# An antibody Fv against an AraC-type DNA-binding domain protein

The surface this antibody covers is largely helical, with hydrophobic side chains lying among acidic ones and loops at the edges. It belongs to an AraC-type DNA-binding domain-containing protein from Vibrionales. All structures and binding outcomes here are computed by structure prediction, not measured.

Target sequence: MNYAIEFHDANYPFLNVAARKKALKHSLLSVVEGLALIKLGKHEYAIEPGQHFWIPQGCLSALTFLPNTRVTRCAFSVRLTDVFPQQAGYVEPSALLSALIEKLVTTKARSEHQLNLLAVVRHEVLTLKPALTRSALTDSINQWTPGCESRVSIELCLVLTMREARKMKLSGKKQSEIVAKLFDNNLGEYEQLCFLVFGEAL

Starting design: VH: EVQLVESGGGLVQPGGSLRLSCAASGFTYSDNGIHWVRQAPGKGLEWVASIIPAYGLTYYADSVKGRFTISADTSKNTAYLQMNSLRAEDTAVYYCARYEYDPDDPNIVRFYWGQGTLVTVSS VL: DIQMTQSPSSLSASVGDRVTITCRASQSISRYFAWYQQKPGKAPKLLIYSATYLQSGVPSRFSGSRSGTDFTLTISSLQPEDFATYYCQQLSFMLLTFGQGTKVEIK

The two are predicted to dock like this:
């Protein structure tokens, strides 16, 4: 009963790169720790700790969660008759919605208490006003390319380079080609970074 | 003013352990990479280990992998190097080094170094 | 394979000489590059950061340049206090790489 609204608290110790796909449910994504990136069309948006992002059902997006990232997500079934916000974007939760999200983290899953809290969340999200804004970090990420002088931190550059390596691997490129292009032929560094960043060999 | 202060060096027997500390002050960014570098007597500089606290990433030189552990406590602005199974060839001055971004141009990076702490591994 | 080839390993020079020290990266990509001066018993002292920027308090006779994978430290007119060992440094993500050093001695 009441699978129409779900709450998830997820930890990403390793880089997690989701394929581009249409959202099956409306969701409110909140970053507690770390960094999440959402690619919408030709632009990628950074979601930083304390930020909240609305993803409507049918939204075509690709999500990346950087290592050591913790997020919460409220997901809303399309079976709900409410008129949810139709645009993707950053949102400013009410004081009540913010408190509800915090309380849900420590609330027993599938309890009567959780169901009551989620019922209030359902109402609170209807008035959200999603907007796409560009922080300096978002702009820097959109301008980033492998191997060039970078406006992103050394730390972020590392993770974005590893994501590019994964993309090359999935497109059929050989390991030697990836290592030559992205790691100056340092196979040892590449192999260690794969284990550290992805938790496994690519 | 940016400062790094290493401590915890000393004389230890082969097979022994030491824990080095690197206390940082004056840095704007607590999550920047922290590096341990050593210099054996009469030798050049050798990288030992790195940590990126922002992502919980650690990386080690092959010569110390499995024996040394780097960690950081960002609430205390302190990094640590736990050195186990010490060998004579680990005898060196150990420096910590940490970079900072220029406040006006984030593409400009500058490393700061501590004064070093001496580790002597000898019977 | 990331290696820093620094040359020469040592040199003898007189006060007033122009001194050039080179480092060559084995790869074409450098995320960060610096030059250090070290005197016996002291930590390395930063001279040049991000390949070409002069550190505050370092005399203008020191300069750094880059051409592809070749990095150069120049001392335009050597002074008595410049007799020391010089190291280059590169950062590749988490890996610091150092040149083997160049000892500058009195002729």
């Amino acid at each position: 009963m009441n699978y129409a609204i779900e709450f998830h608290d997820a930890n990403y110790p390793f880089l997690n790169v989701a394929a581009r796909k249409k959202a099956l449910k409306h969701s409110l994504l909140s970053v507690v720790e770390g960094l999440a990136l959402i690619k919408l069309g030709k632009h990628e948006y950074a979601i930083e700790p304390g930020q909240h992002f609305w993803i409507p059902q049918g939204c075509l997006s690709a999500l990346t969660f950087l290592p050591n990232t913790r997020v919460t997500r409220c997901a809303f079934s399309v079976r709900l008759t409410d008129v949810f916000p139709q645009q993707a974007g950053y949102v400013e939760p009410s004081a009540l919605l913010s408190a509800l999200i915090e309380k849900l983290v420590t609330t027993k899953a599938r309890s009567e208490h959780q169901l009551n809290l989620l019922a209030v969340v359902r109402h609170e999200v209807l008035t959200l006003k999603p907007a796409l804004t560009r922080s300096a970090l978002t702009d820097s990420i959109n301008q980033w390319t492998p191997g060039c002088e970078s406006r992103v931190s050394i730390e972020l550059c590392l993770v974005l380079t590893m994501r590019e390596a994964r993309k090359m691997k999935l497109s059929g490129k050989k390991q030697s080609e990836i290592v030559a292009k992205l790691f100056d032929n340092n196979l040892g560094e590449y192999e260690q970074l794969c284990f550290l960043v992805f938790g496994e060999a690519l | 003013e940016v400062q790094l202060v290493e401590s915890g060096g000393g004389l230890v027997q082969p097979g022994g352990s030491l824990r080095l500390s690197c206390a940082a002050s004056g840095f704007t960014y607590s999550d920047n990479g922290i590096h341990w570098v050593r210099q054996a007597p009469g030798k050049g500089l050798e990288w030992v280990a790195s940590i990126i606290p922002a992502y919980g990433l650690t990386y080690y030189a092959d010569s110390v992998k499995g024996r040394f552990t780097i960690s950081a406590d960002t609430s205390k602005n302190t990094a640590y190097l736990q050195m186990n199974s010490l060998r004579a060839e680990d005898t060196a001055v150990y420096y910590c080094a940490r970079y900072e971004y220029d406040p006006d141009d984030p593409n400009i990076v500058r490393f700061y170094w501590g004064q070093g702490t001496l580790v002597t591994v000898s019977s | 394979d990331i290696q820093m080839t620094q040359s020469p390993s040592s040199l003898s020079a007189s006060v007033g000489d122009r001194v050039t020290i080179t480092c060559r990266a084995s790869q074409s990509i450098s995320r960060y590059f610096a030059w250090y001066q070290q005197k016996p018993g002291k930590a390395p002292k930063l001279l040049i950061y991000s390949a070409t920027y002069l550190q505050s308090g370092v005399p203008s006779r020191f300069s750094g340049s880059r051409s592809g994978t070749d990095f150069t430290l120049t001392i335009s007119s050597l002074q008595p206090e410049d007799f020391a060992t010089y190291y280059c440094q590169q950062l590749s993500f988490m890996l610091l790489t150092f040149g083997q050093g160049t000892k500058v001695e009195i002729k």

Heavy- and light-chain residues carry the prefixes H: and L:, and target residues carry none. Numbering is sequential along each chain.

The site takes in one helical stretch from I154 to T161, another from G188 to V197, and loops around P67, E149 and D184. In the starting design, the heavy-chain CDRs gather around E155 and reach P67 and L196, while the light chain meets E149, L158, D184 and E189.

## 1. L:I29S

With L:I29S, in CDR-L1, predicted affinity rises. The isoleucine rests against D184, whereas the serine leaves that residue and only grazes E149. A small hydroxyl side chain may suit these acidic loops better than a hydrocarbon, although so faint a contact does not fully explain the gain. The mutation is kept.

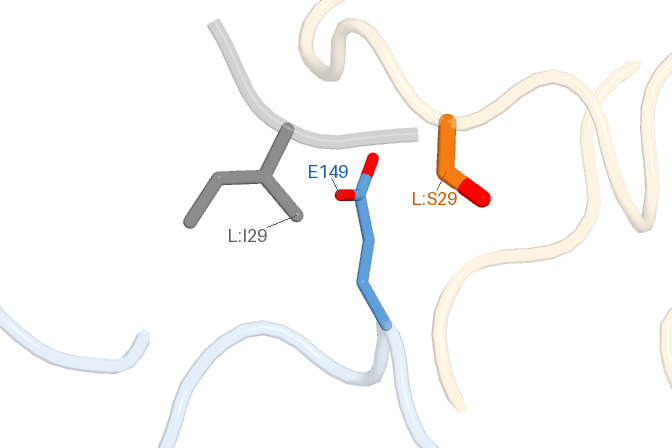
L:I29S near target E149, with the old binder overlaid on the new pose; the old side chain is gray, the new one orange and target residues blue. Throughout, dashed lines are the polar contacts of just the one model drawn; the description keeps to bonds found in a majority of the models.

## 2. H:L57F

The CDR-H2 mutation H:L57F comes out ahead in the prediction. Leucine lies against L196 and V197, and phenylalanine keeps both while also reaching P67. The longer, flat ring seems to bridge the hydrophobic helix surface and the neighboring loop.

Elsewhere, H:Y55 gains a hydrogen bond to the E155 backbone, L:S92 bonds to E189, and L:F93 picks up L193. The best design so far now carries L:I29S/H:L57F.

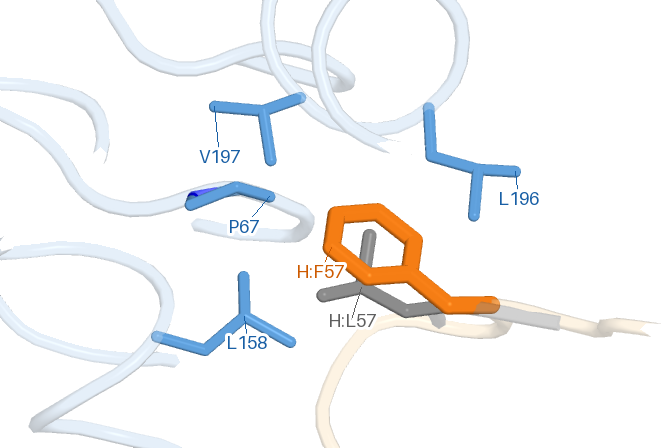
H:L57F with target residues P67, L158, L196 and V197.

## 3. L:F93Y

L:F93Y, in CDR-L3, leaves computed binding about level with the best design so far. Phenylalanine sits among C157, L158, T161, F183, E189 and L193, a mostly nonpolar pocket. Tyrosine occupies much the same place, touches I154 and hydrogen-bonds to T161. The new bond may only repay the cost of taking a hydroxyl out of water. Phenylalanine stays.

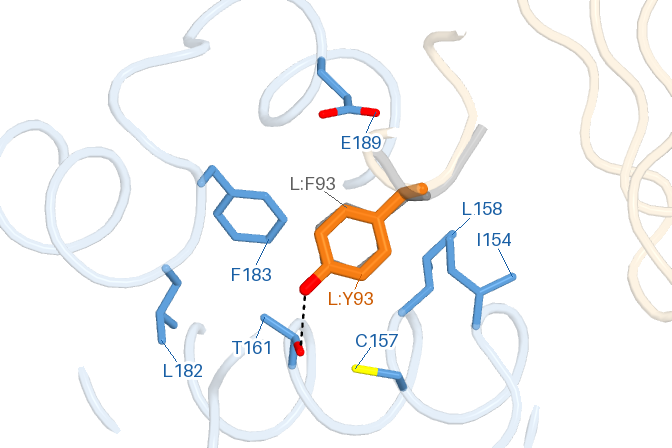
L:F93Y among target residues I154, C157, L158, T161, L182, F183 and E189.

## 4. L:F93G

Predicted affinity falls sharply with L:F93G. Glycine has no side chain to fill the pocket, and only faint contact with L158 and E189 remains. The hydrogen bonds from L:S92 to E189 and from H:Y55 to the E155 backbone disappear, as does the contact of L:I2 with N186.

Since tyrosine is tolerated here, the ring probably acts as an anchor that also steadies other contacts. Glycine may loosen the loop as well. The variant is dropped.

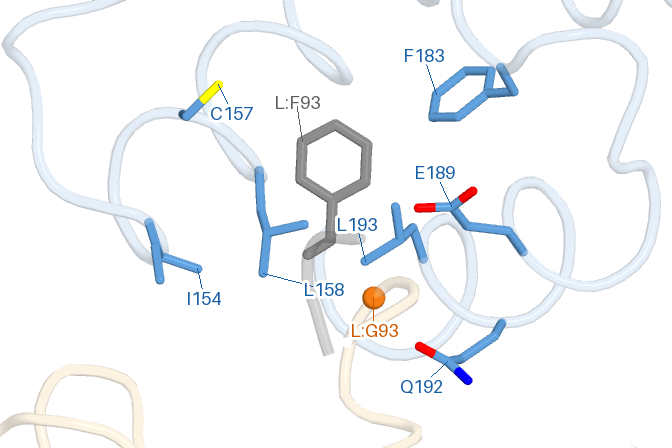
L:F93G with target residues I154, C157, L158, F183, E189, Q192 and L193.

## 5. H:N32R

H:N32R, in CDR-H1, outperforms the best design so far in silico. Asparagine hardly reaches E155, while the longer arginine lies against it. A positive charge beside this glutamate is plausibly favorable, though the modelled contact is packing rather than a salt bridge. The mutation is carried forward, giving L:I29S/H:L57F/H:N32R.

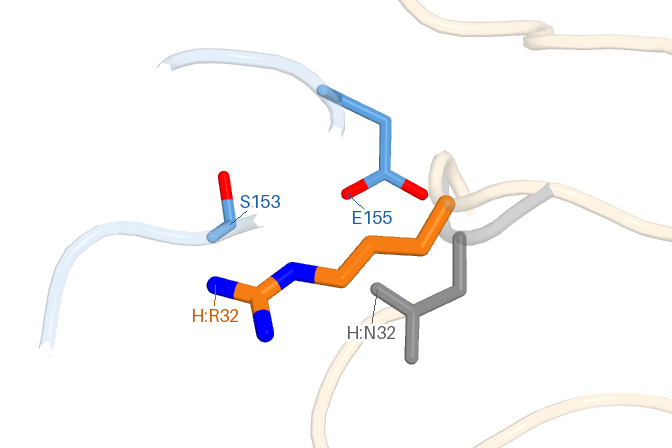
H:N32R beside target residues S153 and E155.

## 6. H:F57W

Computed binding goes down steeply with H:F57W. Tryptophan gives up L196 and V197, settles against L66, P67, E155 and V159, and hydrogen-bonds to the P67 backbone. This is the patch that H:Y55 normally covers, and that tyrosine loses L66. H:R32 also loses its contact with E155, and H:G33 its backbone hydrogen bond to the same residue.

The double ring appears too large for the space phenylalanine fills, so its new contacts come at its neighbors' expense. It is not kept.

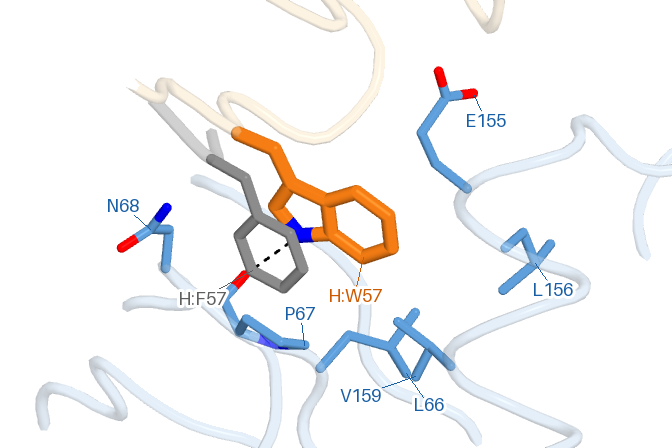
H:F57W with target residues L66, P67, N68, E155, L156 and V159, the old binder overlaid on the new pose.

## 7. H:F57S

H:F57S comes out far behind in the prediction. Serine merely brushes L196 and no longer meets P67 or V197, presumably because it is too short and polar to cover them. In the light chain, L:R31 gains packing and a backbone hydrogen bond with R151, while L:I2 loses N186. These shifts evidently do not make up for the ring, and phenylalanine remains.

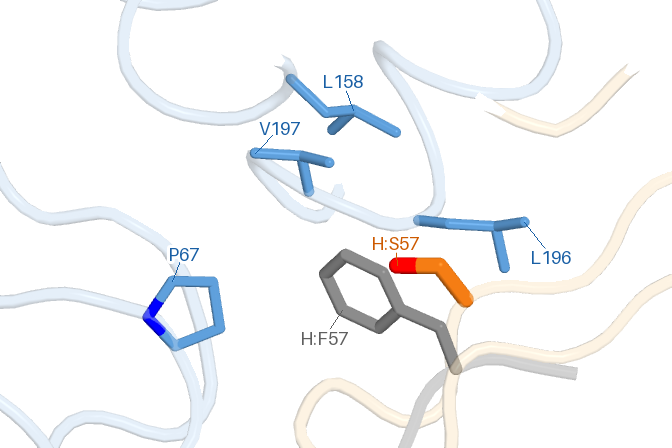
H:F57S with target residues P67, L158, L196 and V197.

## 8. L:R31N

The CDR-L1 mutation L:R31N is expected to hurt binding. Arginine hydrogen-bonds to the backbone of S150 and V152, whereas asparagine only skims C148 and E149. L:S30 loses its backbone hydrogen bond to E149 and L:I2 leaves N186, although H:Y101 gains a bond to E155.

Arginine's reach and hydrogen-bond donors likely suit the exposed backbone of this loop in a way a short amide cannot match. Arginine is retained.

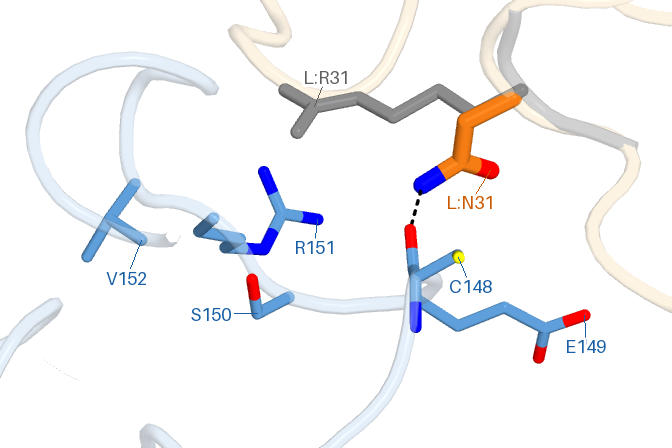
L:R31N along target residues C148, E149, S150, R151 and V152.

## 9. H:F57L

H:F57L, which restores the starting residue, underperforms in silico. Leucine holds L196 but not P67 or V197. H:Y55 picks up L156 and loses its hydrogen bond to the E155 backbone.

The result agrees with variant 2, now with H:R32 present. Size and shape seem to matter here: serine covers almost nothing, leucine covers part of the patch, and tryptophan moves off it. Phenylalanine stays in place.

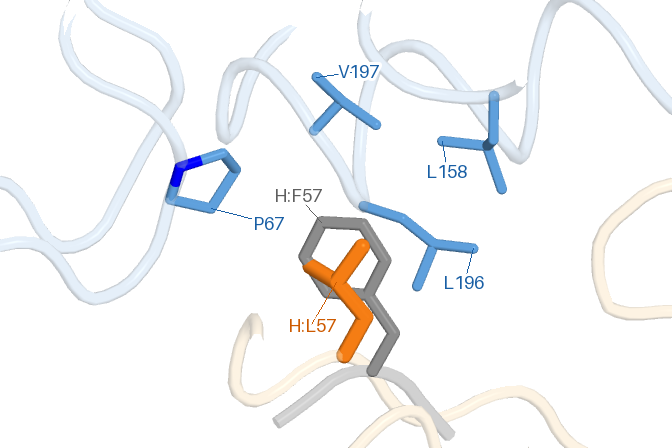
H:F57L with target residues P67, L158, L196 and V197.

## 10. H:Y55R

With H:Y55R, in CDR-H2, predicted affinity falls a long way. Tyrosine lies against L66, P67, E155 and V159 and hydrogen-bonds to the E155 backbone. Arginine keeps only L66 and P67. H:R32 loses E155 too, while H:F57 gains L158.

Despite the nearby glutamate, a flexible cation appears to be a poor substitute for a ring in this largely hydrophobic spot. The mutation is set aside.

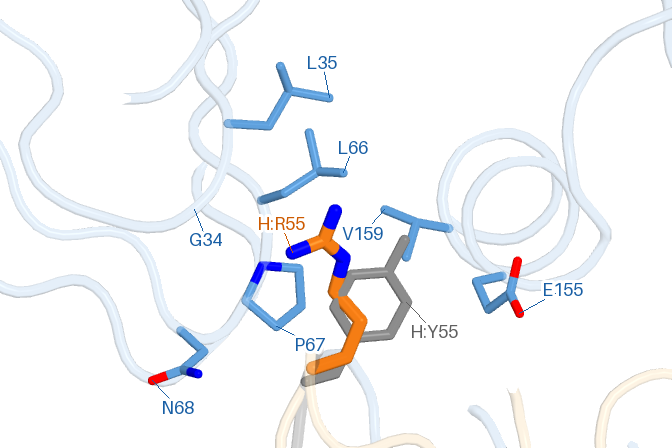
H:Y55R with target residues G34, L35, L66, P67, N68, E155 and V159.

## 11. H:Y55N

H:Y55N is expected to hurt binding substantially. All of the tyrosine's contacts vanish, leaving a backbone hydrogen bond to N68. Its neighbor H:A54 loses its own backbone bond to N68, so one bond simply replaces another, and L:M94 gains L158.

Neither a long charged side chain nor a short polar one stands in for tyrosine, which suggests that the position needs the ring's packing, its hydroxyl, or both. Tyrosine is kept.

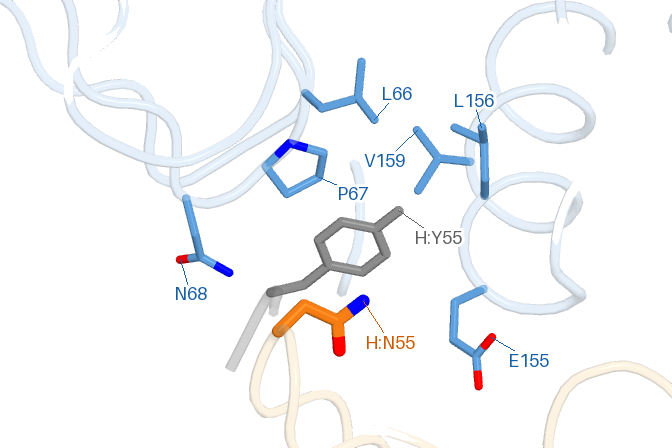
H:Y55N with target residues L66, P67, N68, E155, L156 and V159.

## 12. L:F93Y

Tried again with H:R32 present, L:F93Y leaves predicted affinity essentially unchanged. Tyrosine keeps the phenylalanine's packing against C157, L158, F183, E189 and L193, and again hydrogen-bonds to T161. The pocket seems to accept the hydroxyl without rewarding it, so the best design so far keeps phenylalanine.

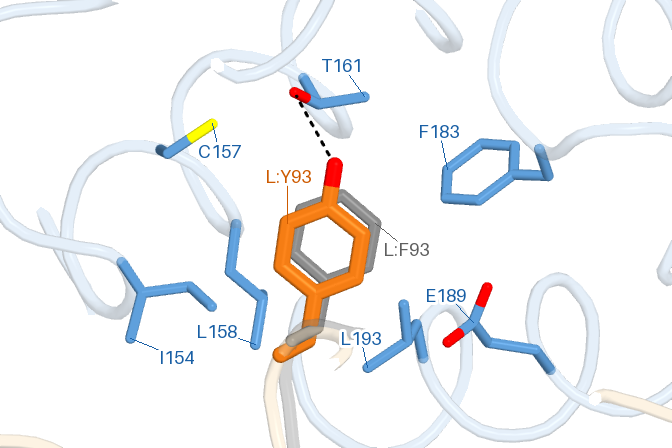
L:F93Y among target residues I154, C157, L158, T161, F183, E189 and L193.

## 13. H:Y99S

Computed binding goes down with H:Y99S, in CDR-H3. Tyrosine presses against I154 and E155 and hydrogen-bonds to the glutamate, while serine makes no lasting contact with the target. Both have a hydroxyl, but the ring is probably needed to carry it to E155 and to cover I154. The mutation is not adopted.

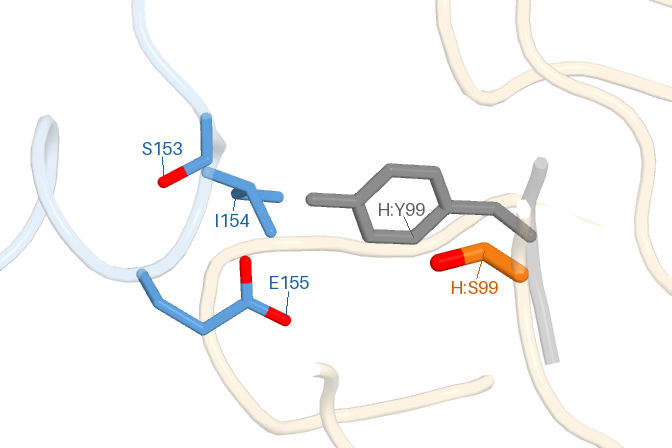
H:Y99S with target residues S153, I154 and E155.

## 14. L:L91F

L:L91F, in CDR-L3, comes out behind in the prediction. Leucine and phenylalanine both rest against I154, so the larger side chain finds no new partner. H:Y99 and H:Y101 gain hydrogen bonds to the backbone of I154 and V152, respectively, while L:S30 loses its backbone bond to E149. The ring may nudge the surrounding loops, but the contacts do not clearly explain the decline. Leucine stays.

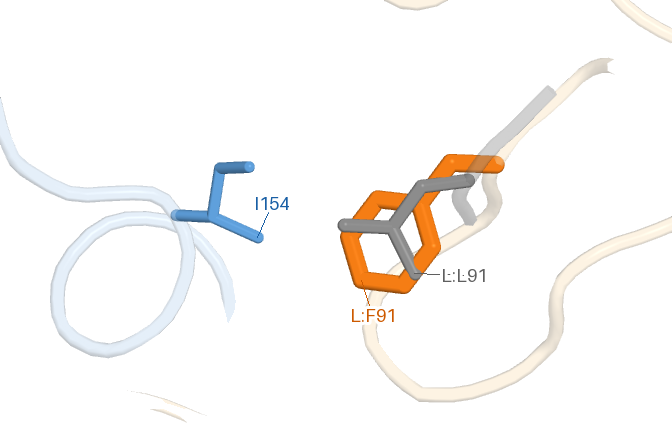
L:L91F beside target residue I154.

## The final design and what the target wants

The best design overall is variant 5, carrying L:I29S/H:L57F/H:N32R. Its predicted binding is far better than that of the starting design, and its interface is modelled with confidence.

Final design: VH: EVQLVESGGGLVQPGGSLRLSCAASGFTYSDRGIHWVRQAPGKGLEWVASIIPAYGFTYYADSVKGRFTISADTSKNTAYLQMNSLRAEDTAVYYCARYEYDPDDPNIVRFYWGQGTLVTVSS VL: DIQMTQSPSSLSASVGDRVTITCRASQSSSRYFAWYQQKPGKAPKLLIYSATYLQSGVPSRFSGSRSGTDFTLTISSLQPEDFATYYCQQLSFMLLTFGQGTKVEIK

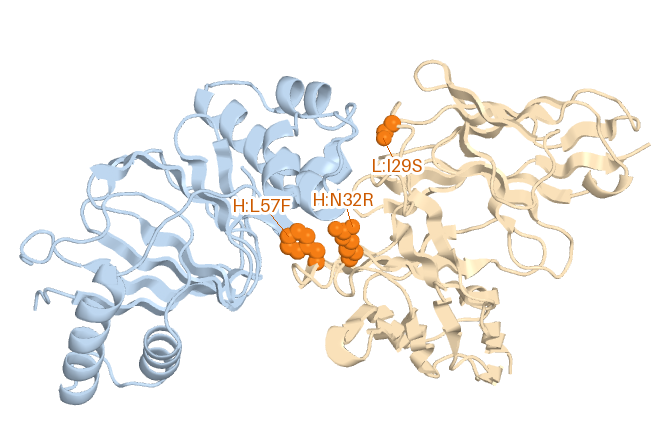
The whole final complex, with the target in pale blue, the binder in pale orange and side chains that differ from the start as orange spheres.

The predictions favor well-fitted aromatic rings on the hydrophobic parts of this site. L:93 takes phenylalanine or tyrosine in the pocket around L158, F183 and L193. H:57 does best with phenylalanine spanning P67, L196 and V197. Tyrosine is preferred at H:55, against L66, P67, E155 and V159, and at H:99, against I154 and E155.

Around these anchors, the predictions favor polar side chains matched to the acidic surface: arginine at H:32 beside E155, arginine at L:31 for the backbone of S150 and V152, and serine at L:29, which hydrogen-bonds to E149 in the final model.

They argue against shrinking the anchors, shortening L:R31, trading H:Y55 for a charge, or adding bulk with tryptophan at H:57 or phenylalanine at L:91. An extra hydrogen bond does not by itself raise predicted affinity here, particularly when existing packing is given up to make it.